Substitutions in a nanobody designed against a Sulfurovum CI repressor domain protein

The target was the bacteriophage CI repressor N-terminal domain-containing protein from unclassified Sulfurovum.

Target sequence, possibly one domain of the protein: MIEFDDTITRLKQVLAQKTQKEKILDKEVAASLQLSPQYFAVIKRRKKIPYEALAHFSKQHGINLNWLLLAQDPPYLT

Starting nanobody, numbered sequentially along the chain: QVQLVESGGGLVQAGGSLRLSCAASGFTFKVWRMEWYRQAPGKEREGVAAIIDSGHGTRYADSVKGRFTISRDNAKNTVYLQMNSLKPEDTAVYYCNVIAKDENNEPYFYWGQGTQVTVSA

Folding the sequences together gives this model.
């Protein structure tokens, strides 16, 4: 089962690694997914996985989408 | 105050071994995941090994499988990376990373300062 909270945690992990930050704000997640903060707040509340936005994020960052969604290694495709 | 202290790096000849330690203190949140990363000069930081909370799951980069072992001592709140059969391409600064989650399941990411590992031919 694909879990919204775990998927967002792995996305935040990618962002934290690239920016060296201890905490990634929801507005920063929304920006990385090219979503408005308001729309991201709605999908977070509803636990709705933004599959298309995650696919674009994965392509942009060279990330294995199956790792992002399901924790299936490896995390990076190259 | 959260503190991660890495140790155990150094200079070693190819084929040799080193054991890295990362002592963690000051956490008020539940540790979710502990990882080792490395960064060689001119390269991006890459994941090396990970251990999930409670110690049930481990993961390794393909380049280190069979040579490196991650482990955790919960009594000492310390994670280890045993590195065997070292190769010159393992030369890098090794970083400890801890992911902890608060009561709202919000993650926090902590990094150590890094420890240098140099493997000579």
């Amino acid at each position: 089962m694909i879990e919204f909270d775990d998927t967002i945690t792995r996305l935040k992990q990618v962002l934290a690694q690239k920016t060296q930050k201890e905490k990634i704000l929801d507005k920063e997640v929304a920006a990385s997914l090219q979503l408005s903060p308001q729309y991201f707040a709605v999908i977070k509340r509803r636990k709705k996985i933004p599959y298309e936005a995650l696919a674009h994020f994965s392509k942009q960052h060279g990330i294995n989408l199956n790792w992002l969604l399901l924790a299936q290694d490896p995390p990076y495709l190259t | 105050q959260v503190q991660l202290v890495e140790s155990g790096g150094g200079l070693v000849q190819a084929g040799g071994s080193l054991r890295l330690s990362c002592a963690a203190s000051g956490f008020t949140f539940k540790v979710w995941r502990m990882e080792w990363y490395r960064q060689a000069p001119g390269k991006e930081r890459e994941g090396v090994a990970a251990i999930i909370d409670s110690g049930h799951g481990t993961r390794y980069a393909d380049s280190v499988k069979g040579r490196f072992t991650i482990s955790r001592d919960n009594a000492k709140n310390t994670v280890y990376l045993q590195m065997n059969s070292l190769k010159p391409e393992d030369t890098a600064v090794y970083y400890c990373n801890v992911i902890a989650k608060d009561e709202n399941n919000e993650p926090y990411f902590y990094w150590g300062q890094g420890t240098q590992v140099t493997v000579s031919a």

All structures and binding effects described here came from computation rather than measurement.

For the variant combining A49V and I51N, predicted affinity rose relative to the starting design. Framework position 49 made no lasting target contact as either residue, while Asn51 in CDR2 only grazed the target's Asp73. Elsewhere, the binder's Trp32 gained contact with target Asp6, and its Trp111 with target Ala16 and Gln20. The benefit may therefore have been indirect, and neither substitution could be credited alone. This variant became the current lead.

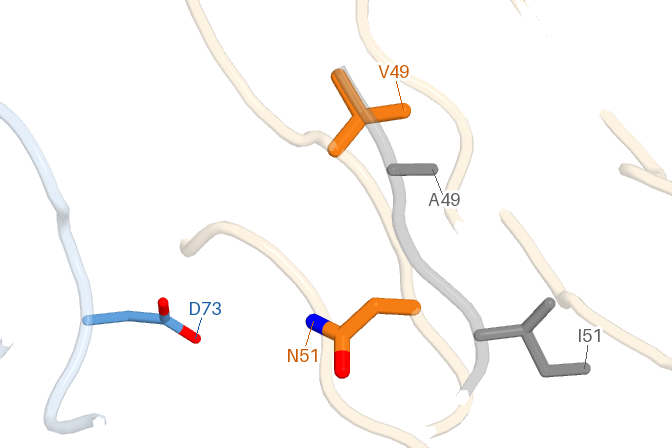
A49V and I51N are shown with target Asp73, with old side chains in gray, new ones in orange and target residues in blue. The close-ups each come from a single predicted structure, whose polar contacts are dashed; some don't hold up in repeat predictions, and the text doesn't count them.

Introducing N105D and P107R into CDR3 sharply lowered predicted affinity. In the current lead, Asn105 lay at the fringe of target Asp5, and Pro107 rested against target Thr9 and Lys12. The variant could not be placed reliably on the target. Each substitution may have brought like charges together, and losing proline may also have loosened the loop.

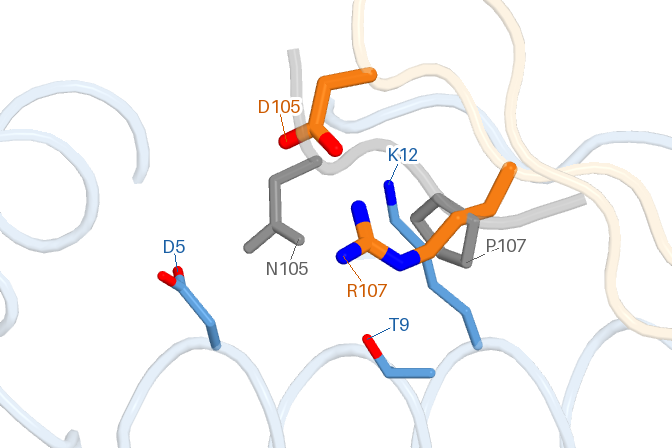
N105D and P107R are shown with target Asp5, Thr9 and Lys12.

Given K101A, binding was expected to be greatly diminished. Lys101 in CDR3 had lain against the target's helical Thr9 and hydrogen-bonded to it. Alanine made no persistent contact, and the binder's Trp32 also lost touch with target Asp6. A long side chain with a hydrogen-bond donor thus appeared important here, and a positive charge would also suit the nearby acidic residues.

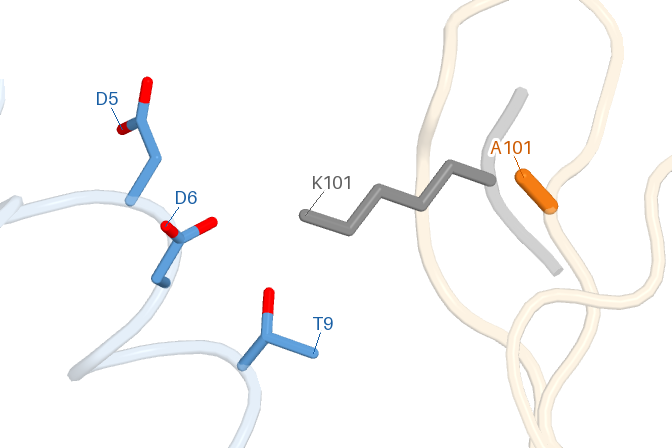
K101A is shown with target Asp5, Asp6 and Thr9.

Together, Y108N and F109T were predicted to be highly detrimental, and no dependable complex emerged. In CDR3 of the current lead, Tyr108 leaned on target Lys23. Phe109 covered target Lys12, Gln13 and Ala16, while its backbone hydrogen-bonded to that of target Glu22. Exchanging both rings for small polar groups probably removed much of the buried surface.

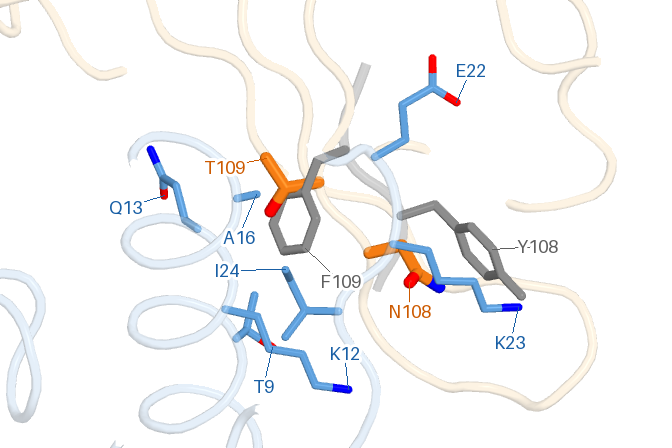
Y108N and F109T are shown with target residues including Lys12, Gln13, Ala16, Glu22 and Lys23.

With I99Y and K101R, modelled binding deteriorated severely. Ile99 in CDR3 had sat against target Gln13, and Lys101 against target Thr9, but the new contacts could not be established with confidence. Although arginine preserved the charge, both replacements were bulkier and may have crowded the target helix.

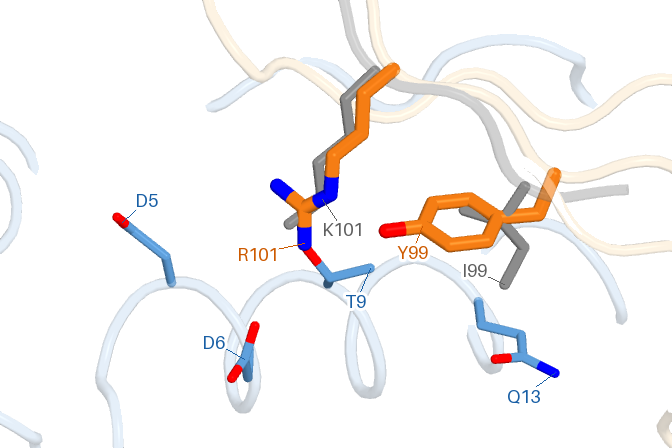
I99Y and K101R are shown with target Asp5, Asp6, Thr9 and Gln13.

For the Y108G variant, predicted affinity fell far below that of the current lead, and the binding arrangement became uncertain. Glycine removed the ring that had lain along target Lys23, whose long carbon chain is a good partner for an aromatic face. It may also have made CDR3 more flexible. This substitution alone was enough to undermine the modelled complex.

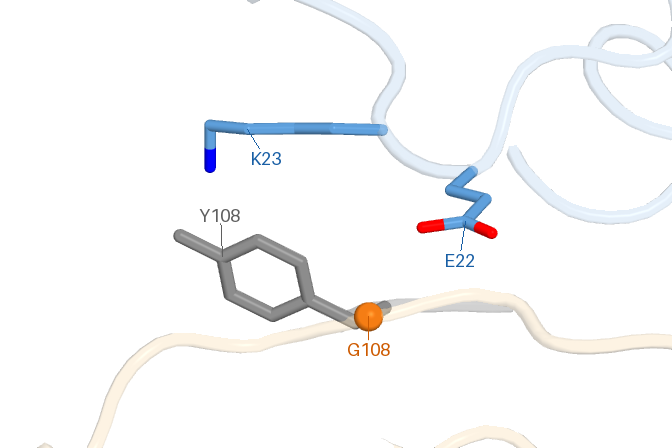
Y108G is overlaid on the earlier design's pose, with target Glu22 and Lys23.

Introducing P107A and F109D greatly reduced predicted affinity and left no credible binding geometry. The original residues had together covered the target helix from Thr9 to Ala16. Alanine offered less surface and rigidity than proline, and aspartate put a charge where a nonpolar ring had been. Either could have contributed to the loss.

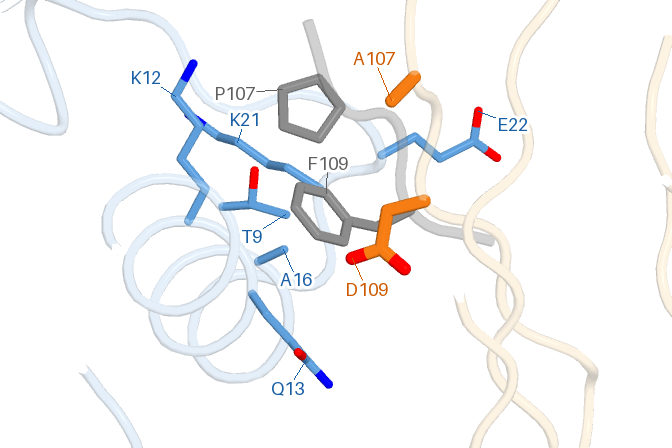
P107A and F109D are overlaid on the earlier design's pose, with target residues including Thr9, Lys12, Gln13 and Ala16.

Given P107Q and Y108E, much weaker binding was expected. The variant had no well-defined position on the target, whereas Pro107 had met target Thr9 and Lys12, and Tyr108 target Lys23. Glutamate could in principle pair with that lysine, but any such attraction evidently did not offset the loss of both rings.

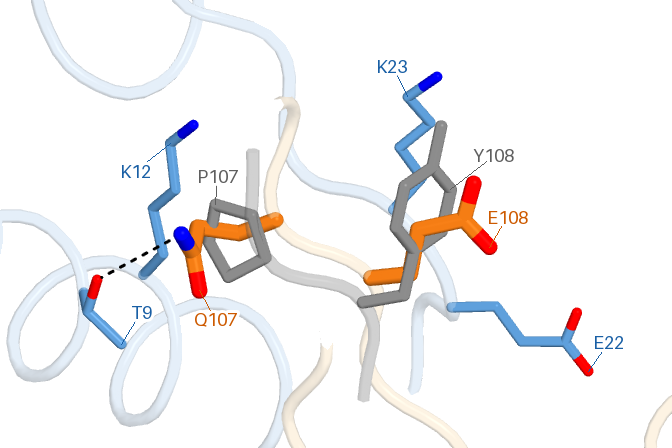
P107Q and Y108E are shown with target Thr9, Lys12, Glu22 and Lys23.

N97F was predicted to be beneficial. At the base of CDR3, Asn97 had only brushed target Gln13 and Gln17, whereas phenylalanine settled against both. The binder's framework Tyr37 gained a hydrogen bond to Gln17, although its Trp111 lost contact with target Ala16 and Gln20. The ring probably filled underused space beside the helix, where glutamines offer carbon chains and flat amides to lie against. N97F was carried forward into the current lead.

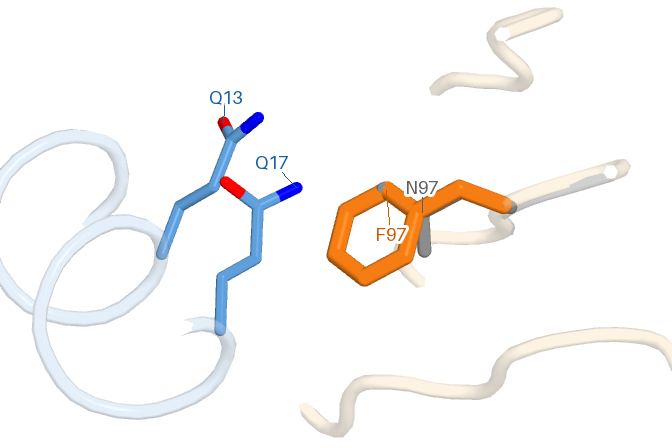
N97F is shown with target Gln13 and Gln17.

With N105G and Y108A, modelled binding worsened drastically, and the complex could not be predicted reliably. Asn105 had made only marginal contact with target Asp5, while Tyr108 had been supported by target Lys23. In view of Y108G, loss of the tyrosine was the likelier cause, though the two effects were not separated.

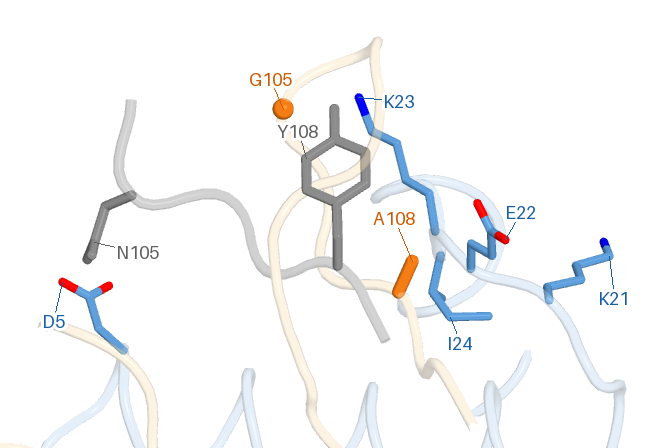
N105G and Y108A are overlaid on the earlier design's pose, with target Asp5 and Lys21 through Ile24.

For the variant combining N105S and Y110M, predicted affinity stayed about level. Ser105 gave up the faint contact with target Asp5, and Met110 did not maintain the contact that Tyr110 had made with target Glu22. Both interactions of CDR3 therefore appeared peripheral. The current lead was retained.

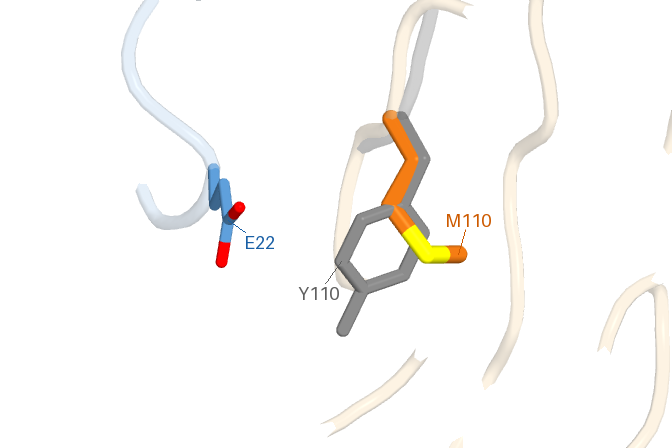
Y110M is shown with target Glu22.

Introducing F109Y left predicted affinity essentially unchanged. Tyrosine preserved the contacts with target Lys12, Gln13, Ala16 and Glu22, including the backbone pairing with Glu22, and added a hydrogen bond to the backbone of target Thr9. That bond may have only repaid the cost of taking the hydroxyl out of water. Phe109 was kept.

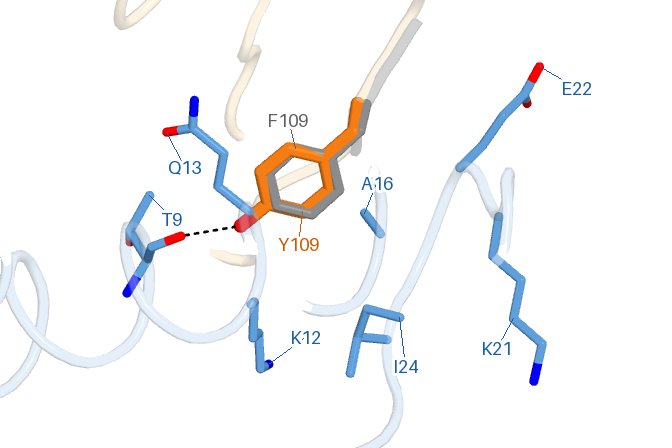
F109Y is shown with target residues including Thr9, Lys12, Gln13, Ala16 and Glu22.

Given Y108S, binding was expected to be substantially poorer. Where tyrosine had rested firmly on target Lys23, serine only skimmed Glu22 and Lys23. The binder shifted on the target, and its Phe97 lost contact with target Gln17. A hydroxyl alone was evidently insufficient, suggesting that the ring helped to seat the whole interface.

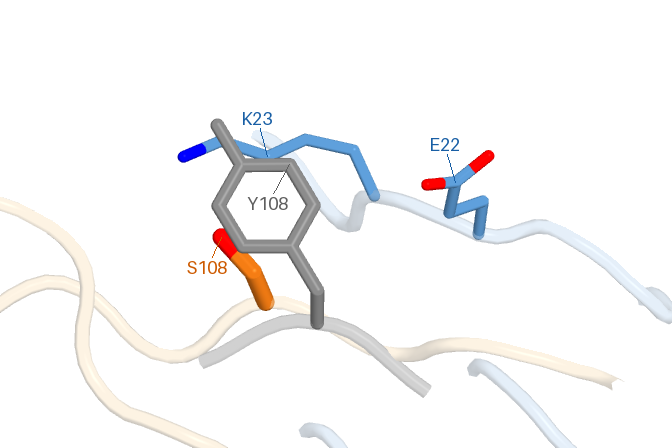
Y108S is shown with target Glu22 and Lys23.

E106Q was predicted to be roughly neutral. Glu106 in CDR3 had formed salt bridges with target Lys12 and Lys44, but lay close to the similarly charged target Asp26. Glutamine instead hydrogen-bonded to Lys12 and the backbone of target Ile24, and lay against target Lys23. These contacts and the relief of repulsion plausibly balanced the lost salt bridges. Glu106 remained in the current lead.

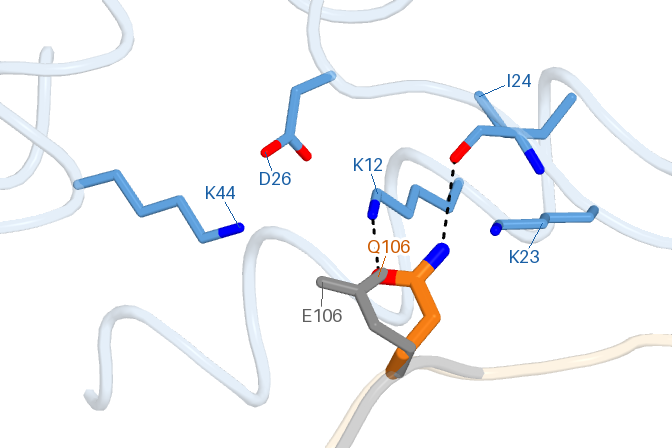
E106Q is shown with target Lys12, Lys23, Ile24, Asp26 and Lys44.

With F97Q, modelled binding weakened. Glutamine hydrogen-bonded to target Gln13 but did not reproduce the ring's close fit against Gln13 and Gln17. The binder's Tyr37 lost its bond to Gln17, while its Trp111 regained target Ala16 and Gln20, reversing the changes seen with N97F. The site thus appeared to favor a nonpolar ring over an amide.

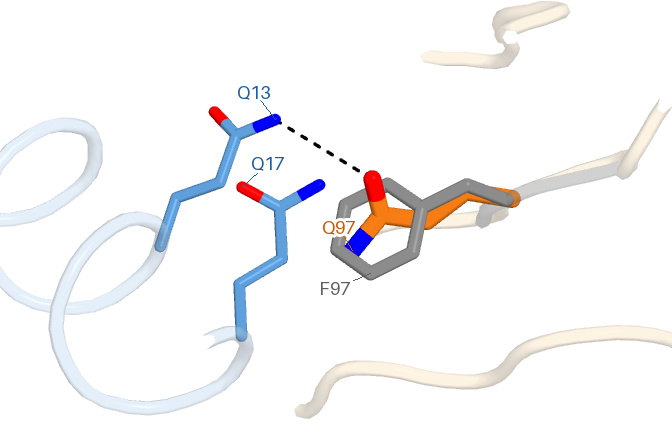
F97Q is shown with target Gln13 and Gln17.

For the variant combining F97W and Y108A, predicted affinity dropped steeply, and no trustworthy arrangement was obtained. Tryptophan might have been too large for the space Phe97 occupied beside target Gln13 and Gln17. However, every other variant lacking Tyr108, the partner of target Lys23, had also fared very poorly, so tryptophan could not be judged independently.

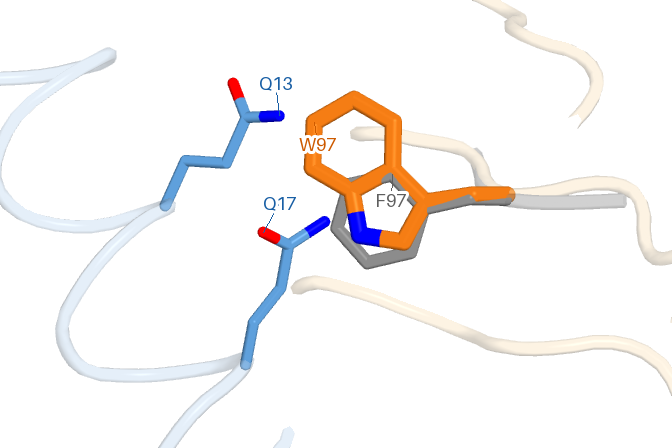
F97W is overlaid on the earlier design's pose, with target Gln13 and Gln17.

The best design overall carried A49V, I51N and N97F. It had a confidently modelled interface and was predicted to bind far better than the starting nanobody.

Final sequence: QVQLVESGGGLVQAGGSLRLSCAASGFTFKVWRMEWYRQAPGKEREGVVANIDSGHGTRYADSVKGRFTISRDNAKNTVYLQMNSLKPEDTAVYYCFVIAKDENNEPYFYWGQGTQVTVSA

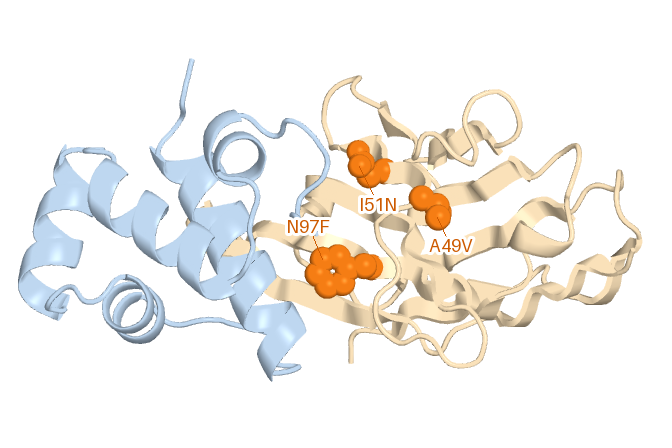
The final complex is shown with the target in pale blue, the binder in pale orange and side chains that differ from the start as orange spheres.

Overall, the predictions favored a binder whose CDR3 covered the target helix from Asp6 to Gln17 and the adjoining loop at Glu22 and Lys23. The best-supported preferences in the binder were tyrosine at 108 against target Lys23, lysine at 101 against target Thr9, and phenylalanine at 97 against target Gln13 and Gln17. Position 109 accepted either phenylalanine or tyrosine, with its backbone paired to target Glu22. The binder's Pro107 and Ile99 seemed worth preserving, although neither was changed alone. Its Trp32, Glu35, Tyr37 and Trp111 also contacted the helix but were not varied, and Val49 and Asn51 were favored only as a pair.

Binder position 106 tolerated glutamate or glutamine, and positions 105 and 110 tolerated serine and methionine together. The predictions argued against small side chains at 108, alanine at 101 and amides at 97. Less conclusively, they also disfavored replacing the rings at 107 to 109 with small, polar or charged residues, and enlarging 99 and 101 together. In the variants that gained a hydrogen bond directly through a single substitution, that bond did not improve predicted binding, whereas adding a well-fitting aromatic ring did.